The starting design is an antibody Fv, modelled against the pilus assembly protein PilZ from Burkholderiales. Its heavy chain (HC) and light chain (LC) sit across a patch of target strands and the loops beside them. Every structure and binding change described here is computed, not measured.

The target sequence is: MSGPSSTSTSAGPRPSVIQLVFRERGALYAAYIPAFTDGGLFVPTTRDYKLGDDIYLLLSLPDDIQRYPVAGKIAWITPPNASGGRTQGVGVKFPNDDKTRLLRVKIEEILGTAVSSAKPTQTL

The starting design is: VH: QVQLVQSGAEVKKPGSSVKVSCKASGGTFRSAQIHWVRQAPGQGLEWMGIIFVLMDSTYYNQRFKGRVTITADESTSTAYMELSSLRSEDTAVYYCAREEFLPDGAFVLLVWGQGTLVTVSS VL: DIVMTQTPLSLSVTPGQPASISCRSSQSLLLNDDKSILHWYLQKPGQSPQLLIYEASNRASGVPDRFSGSGSGTDFTLKISRVEAEDVGVYYCMQFLELPHTFGQGTKLEIK

Co-folded model of the target and the binder:
Amino acid sequence: MSGPSSTSTSAGPRPSVIQLVFRERGALYAAYIPAFTDGGLFVPTTRDYKLGDDIYLLLSLPDDIQRYPVAGKIAWITPPNASGGRTQGVGVKFPNDDKTRLLRVKIEEILGTAVSSAKPTQTL
Amino acid sequence: QVQLVQSGAEVKKPGSSVKVSCKASGGTFRSAQIHWVRQAPGQGLEWMGIIFVLMDSTYYNQRFKGRVTITADESTSTAYMELSSLRSEDTAVYYCAREEFLPDGAFVLLVWGQGTLVTVSS
Amino acid sequence: DIVMTQTPLSLSVTPGQPASISCRSSQSLLLNDDKSILHWYLQKPGQSPQLLIYEASNRASGVPDRFSGSGSGTDFTLKISRVEAEDVGVYYCMQFLELPHTFGQGTKLEIK
Repeated sequence: MSGPSSTSTSAGPRPSVIQLVFRERGALYAAYIPAFTDGGLFVPTTRDYKLGDDIYLLLSLPDDIQRYPVAGKIAWITPPNASGGRTQGVGVKFPNDDKTRLLRVKIEEILGTAVSSAKPTQTL
Repeated sequence: QVQLVQSGAEVKKPGSSVKVSCKASGGTFRSAQIHWVRQAPGQGLEWMGIIFVLMDSTYYNQRFKGRVTITADESTSTAYMELSSLRSEDTAVYYCAREEFLPDGAFVLLVWGQGTLVTVSS
Repeated sequence: DIVMTQTPLSLSVTPGQPASISCRSSQSLLLNDDKSILHWYLQKPGQSPQLLIYEASNRASGVPDRFSGSGSGTDFTLKISRVEAEDVGVYYCMQFLELPHTFGQGTKLEIK
């Protein structure tokens, strides 16, 4: 199935697609959530979301000329002023579909070539 | 260089549909993002939607309420925009534009088609 | 949707004089790498739009250096240091941060 439906699942307006750009491997490593069954990404945002909400991402990967639309669901919320200096945002779970699985493979290939990093991730 | 050539002008009656083509030459169509933008006479630019050709994925401006369908044919390097249930206010020039990735990492709408005038009159 | 507001909507300039166009967005256009994803286009009479400035301040290839862009977040400015006859047309700002992408209303530049 190609891209998500344009139909909202709530009384509010259809959610916007949020652009998320990773220019370097380190930033992608910090945002990637391998613990989700199908993978996921942490998205910095101040928008109000609830667990289970739909979110659309427009993702750019290091040195890749393609932008990747991803229809995910909110599975994690980091509130403003979170302890430990964590950035406000949401964890987005990837859908179980063929196109997004290819994206996950691309992400893991990029990260699998990353050399030792001591930097903490955003998923704490 | 990348070029986009659109189909010719059309005159349509209210309630009908129009399908505008946008043929790409140069560049790699398989990885293209093709946007559609319209401009009513004397008015500004209005973004209609996008197709990500590689992902076979679309996103439409909600203002069109399901009347827009954007497709692509890789074998002919051609994108299409179909607008259904036409009304007189759909009279406009319809543009396709190709998204480009610049060496400094920016994504922009760089290459535009010449525009297709669609006139809807009763 | 992000609303883009341009001022003025129209301006008339003596050749050789400067021009300035403001664009404001209803939300910050800063990306996660602190770039503002705001582009400027010129549509000359009878032509398709052409890119002038991308990411607030970068000139597109082939654009004369009399064009410059500035601003960040929600407030942006396009300046033309010396207006020439070929600069006639309508100038649009466009947020390219989120879908749906949105344009300002346009600023029509005319020569006196």

Residues are numbered sequentially along each chain, not by an antibody scheme, and binder residues carry an HC or LC prefix. The heavy chain gathers around target Arg67, which forms a salt bridge with HC Glu99 and lies against HC Phe52 and HC Phe107. The light chain follows the target strand from Val17 to Val21, with salt bridges to target Arg23 and Arg47.

Which binds more strongly, the starting design or a variant with HC I50Y and LC L99F? The starting design, by a wide predicted margin. HC Ile50 in CDR-H2 only grazes target Arg67, while LC Leu99 in CDR-L3 rests on target Val17. With aromatic rings at both sites, the variant cannot be placed reliably. Crowding is plausible, but neither swap can be blamed individually.

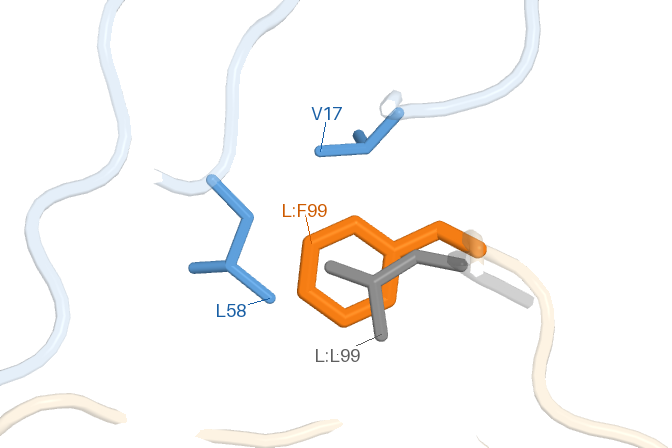
LC L99F, overlaid on the earlier pose near target Val17 and Leu58, with the old side chain gray, the new one orange and target residues blue. These views use one predicted model apiece and draw its polar contacts as dashes; the description keeps to bonds found in a majority of the models.

In which direction does HC F107H push binding? Predicted binding stays about where it is. In CDR-H3, histidine keeps the phenylalanine's packing against target Ile65 and Arg67 and adds a hydrogen bond to the Ile65 backbone. Other contacts come and go, perhaps cancelling out, and the swap is not kept.

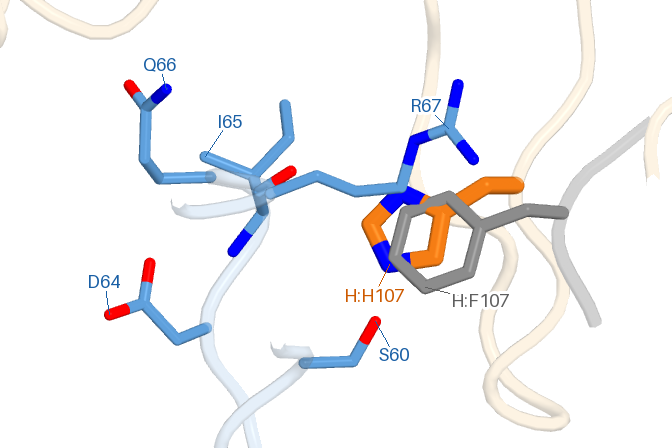
HC F107H beside target Ser60, Ile65 and Arg67.

Is the HC E99Q variant predicted to be the better binder? No, it is predicted to be far worse. Glutamine is nearly the same shape as this CDR-H3 glutamate, but it lacks the negative charge for the salt bridge to target Arg67. No dependable pose emerges, which suggests that the charge helps anchor the complex.

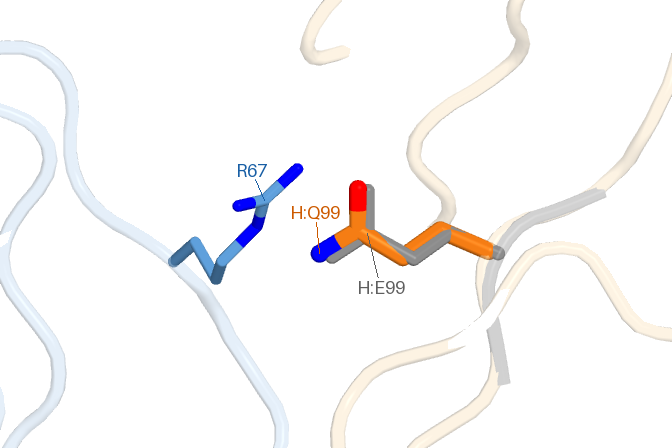
HC E99Q, overlaid on the earlier pose next to target Arg67.

Does HC F52M sacrifice binding strength? Yes, the computed loss is large. The phenylalanine in CDR-H2 lies against target Leu58, Arg67 and Pro69, whereas the methionine variant has no convincing placement. Both side chains are hydrophobic, so this patch probably needs the broad, rigid face of a ring.

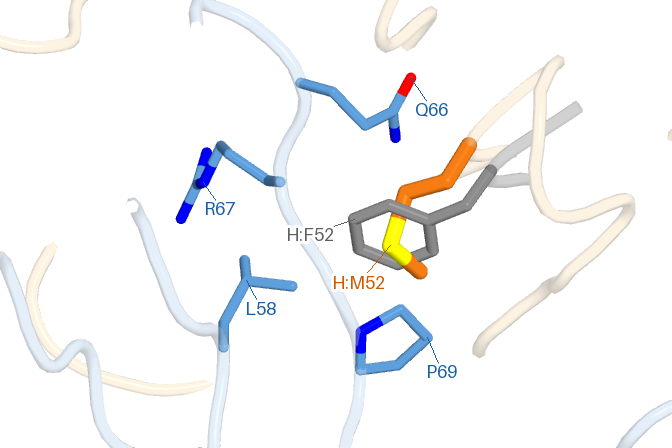
HC F52M among target Leu58, Gln66, Arg67 and Pro69.

How does HC S31N with HC F101K rank against the running best? The variant is predicted to bind more strongly, and both swaps carry forward. In CDR-H1, HC Ser31 only brushes target Ile65 and Gln66, while asparagine settles against Ile65. In CDR-H3, lysine preserves the phenylalanine's contact with Ile65 and adds hydrogen bonds to the backbone of target Leu61 and Asp64. Lysine seems suited to this loop, offering a hydrocarbon stem for packing and an amino tip for backbone carbonyls, though this variant alone cannot divide the credit.

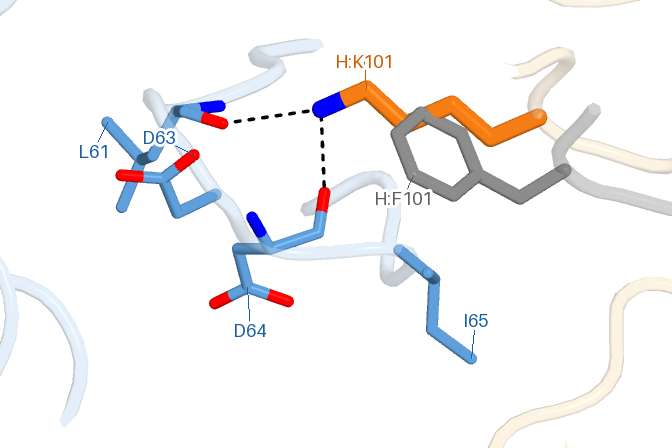
HC F101K at target Leu61, Asp63, Asp64 and Ile65.

Which way do HC K101R and LC D33E move binding? Neither way in the prediction, so the running best stands. Arginine makes the same backbone bonds and packing contact as lysine. In CDR-L1, glutamate gives up the aspartate's salt bridge to target Arg23, while elsewhere LC Glu98 gains a hydrogen bond to target Ser16. The bridge may be dispensable, or its loss may be offset.

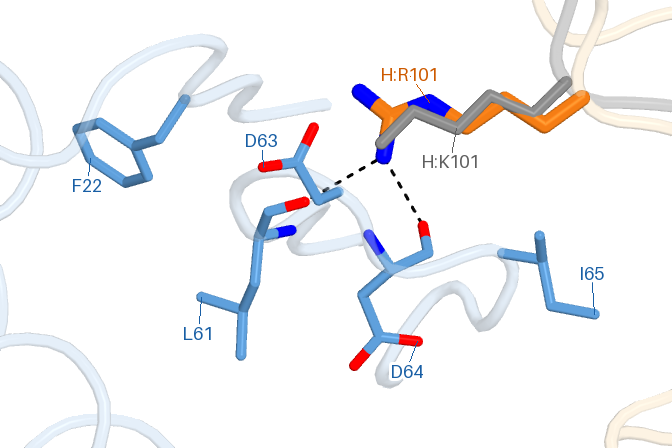
HC K101R near target Phe22, Leu61, Asp64 and Ile65.

Is a variant with LC D33I and LC L99D expected to bind better? No, it is expected to be much worse. Isoleucine cannot pair with target Arg23, and aspartate scarcely reaches target Val17, where leucine had packed. Packing on target Val21, Ile65 and Arg67 also thins. Since the previous variant tolerates losing the Arg23 bridge, a charge beside hydrophobic Val17 is the likelier culprit, but the swaps are not separated.

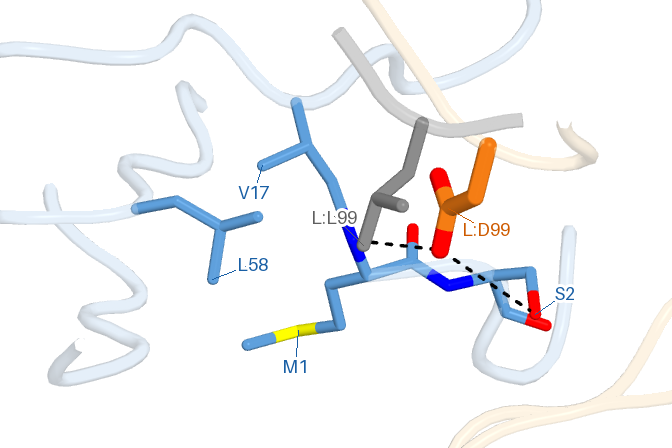
LC L99D near target Val17 and Leu58.

Does HC F107H cost binding strength now that HC Asn31 and HC Lys101 are present? No, predicted strength improves, and the swap joins the running best. Here phenylalanine touches target Ser60, Ile65 and Arg67. Histidine lets go of Ile65, keeps the other contacts and hydrogen-bonds to Ser60. HC Lys101 also bonds to Ser60, and HC Ser57 to target Lys99. A small polar network around target Ser60 may explain why a previously neutral swap now helps.

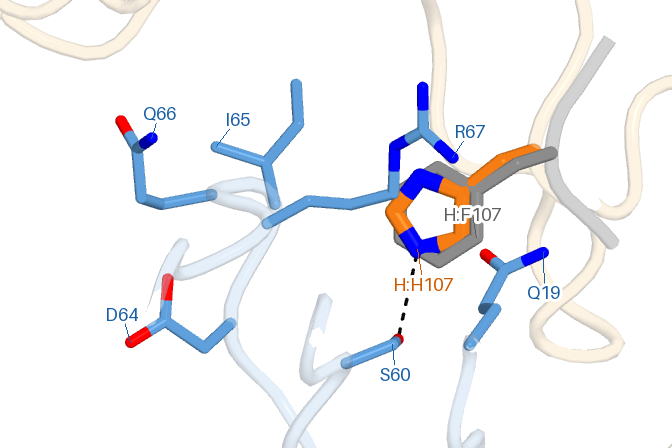
HC F107H with target Gln19, Ser60, Ile65 and Arg67.

Which holds the target more tightly, the running best or a variant with HC F52Y and HC Y59R? The running best is modelled as far stronger. Tyrosine adds a hydroxyl to the ring lying against target Leu58, Arg67 and Pro69. Arginine adds a charge in CDR-H2 where HC Tyr59 currently has no lasting contact. The variant's pose is too uncertain for contacts to explain the loss.

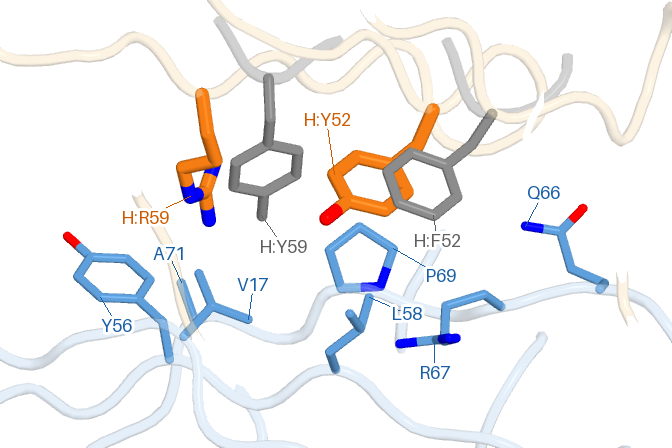
HC F52Y and HC Y59R near target Val17, Leu58, Arg67 and Pro69.

Where do HC E99Q and LC L99Y send binding? Sharply downward, the prediction says. The pair removes the salt bridge to target Arg67 and puts a bulky ring where leucine meets target Val17 and Leu58, leaving no trustworthy pose. HC E99Q is already very damaging alone, so this says little about the tyrosine.

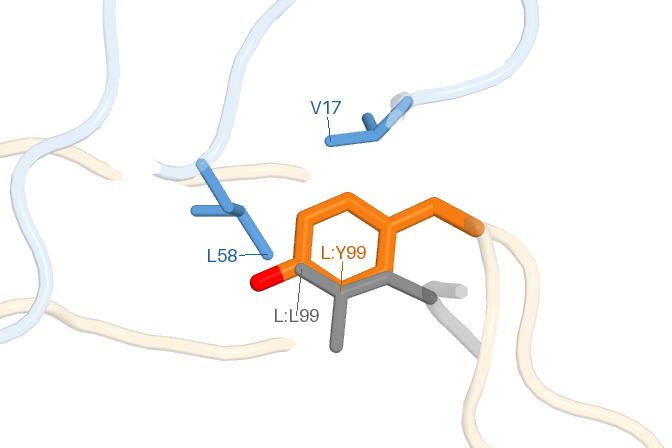
LC L99Y beside target Val17 and Leu58.

Do HC A32H and LC D33E make a better predicted binder? No, a worse one. In CDR-H1, histidine reaches target Ile65, whereas alanine has no regular partner. However, LC Glu33 again drops the bridge to target Arg23, and neighbouring LC Asn32 loses its hold on target Leu20 and Val21. That wider loosening may be the cost, since LC D33E also appears in an earlier, neutral pair.

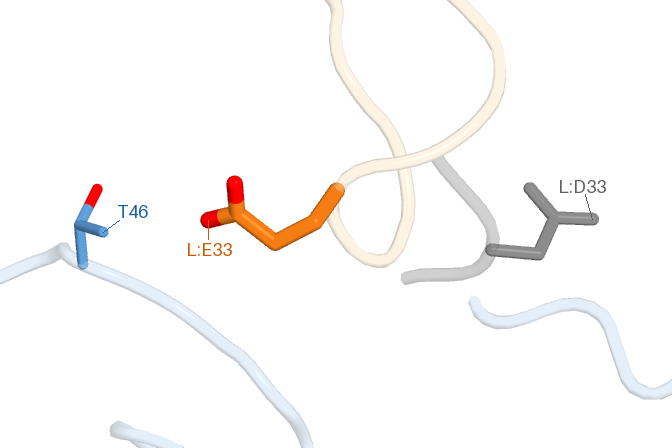
LC D33E near target Thr46, with the old binder overlaid on the new pose.

Does LC N32D give up binding strength? Yes, computed binding weakens. The CDR-L1 asparagine leans on target Leu20 and hydrogen-bonds to the Val21 backbone, while aspartate makes no persistent contact. Asparagine's amide can donate a hydrogen bond and a carboxylate cannot, which may be the key difference. Heavy-chain hydrogen bonds to target Arg23, Gln66 and Lys99 disappear too.

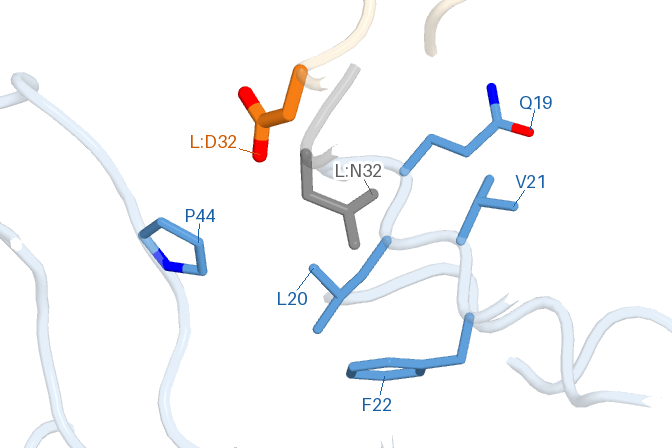
LC N32D along target Gln19, Leu20, Val21 and Phe22.

Set HC K101F against the running best: which binds more strongly? The prediction favors the running best. Restoring phenylalanine gives packing against target Asp63, Asp64 and Ile65, but removes lysine's hydrogen bonds to target Ser60, Leu61 and Asp64. HC His107 also loses Ser60. This reversal isolates the lysine's value and supports the idea that it cooperates with the histidine.

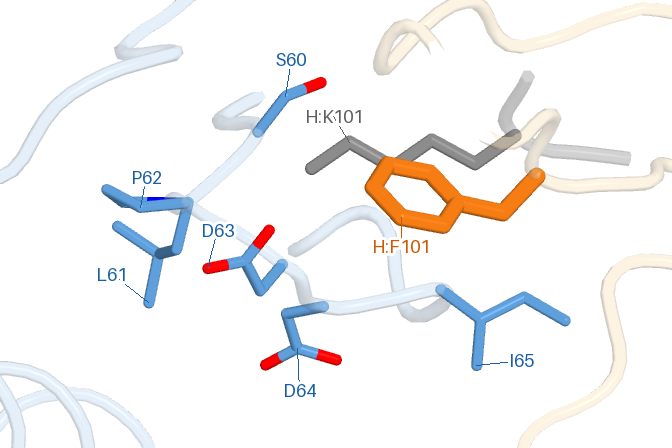
HC K101F beside target residues Ser60 through Ile65.

In which direction do LC L99P and LC H101Y push binding? Predicted binding goes up, and both CDR-L3 swaps are kept. Proline touches target Val17 and Leu58 as leucine does, and tyrosine retains histidine's hydrogen bond to target Arg67, so the local contacts do not explain the gain. The pose does shift: HC Gln33 trades its hydrogen bond with target Gln66 for one to the Arg67 backbone, and HC Met55 regains target Pro69. Better overall seating may be responsible, and neither swap can claim it alone.

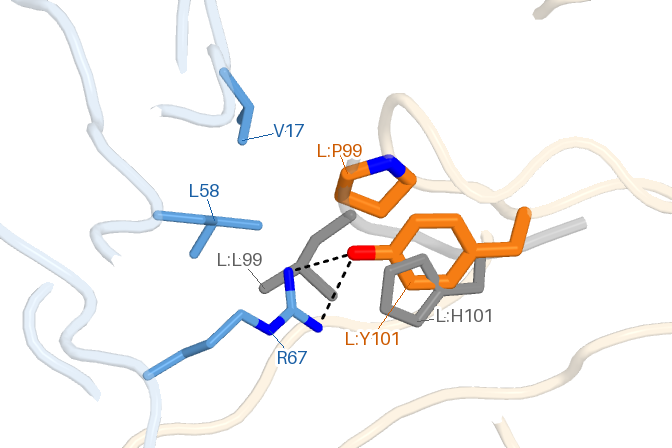
LC L99P and LC H101Y with target Val17, Leu58 and Arg67.

The overall best design carries HC S31N, HC F101K, HC F107H, LC L99P and LC H101Y. It is predicted to bind far better than the start, with moderate confidence in the modelled interface.

Its sequence is: VH: QVQLVQSGAEVKKPGSSVKVSCKASGGTFRNAQIHWVRQAPGQGLEWMGIIFVLMDSTYYNQRFKGRVTITADESTSTAYMELSSLRSEDTAVYYCAREEKLPDGAHVLLVWGQGTLVTVSS VL: DIVMTQTPLSLSVTPGQPASISCRSSQSLLLNDDKSILHWYLQKPGQSPQLLIYEASNRASGVPDRFSGSGSGTDFTLKISRVEAEDVGVYYCMQFLEPPYTFGQGTKLEIK

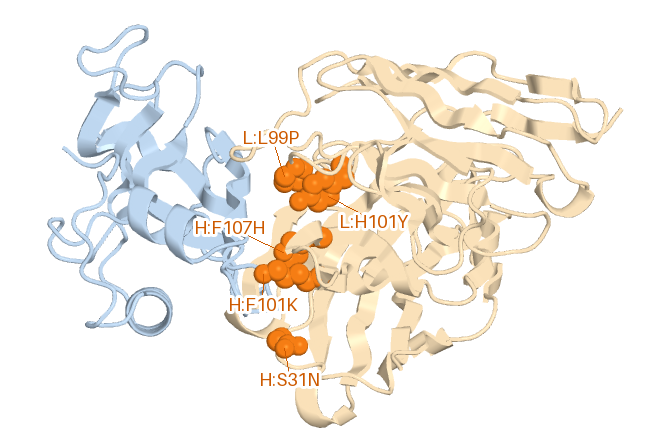
The whole final complex, with the target pale blue, the binder pale orange and side chains that differ from the start as orange spheres.

What does this target want from a binder? The predictions favor surrounding target Arg67, with a negative charge at HC 99 and a phenylalanine ring at HC 52. At target Ser60 and the loop after it, they favor a long, positive hydrogen-bond donor at HC 101, with histidine at HC 107 helping once lysine is there. On the light chain, they favor an amide at LC 32 for the target Val21 backbone and a compact nonpolar residue at LC 99 for target Val17 and Leu58. Proline there does best, paired with tyrosine at LC 101.

The predictions argue against neutralizing HC Glu99, trading HC Phe52 for methionine, returning HC 101 to phenylalanine or making LC 32 acidic. Aromatic or acidic residues at LC 99 also look risky, although each appears only alongside another swap.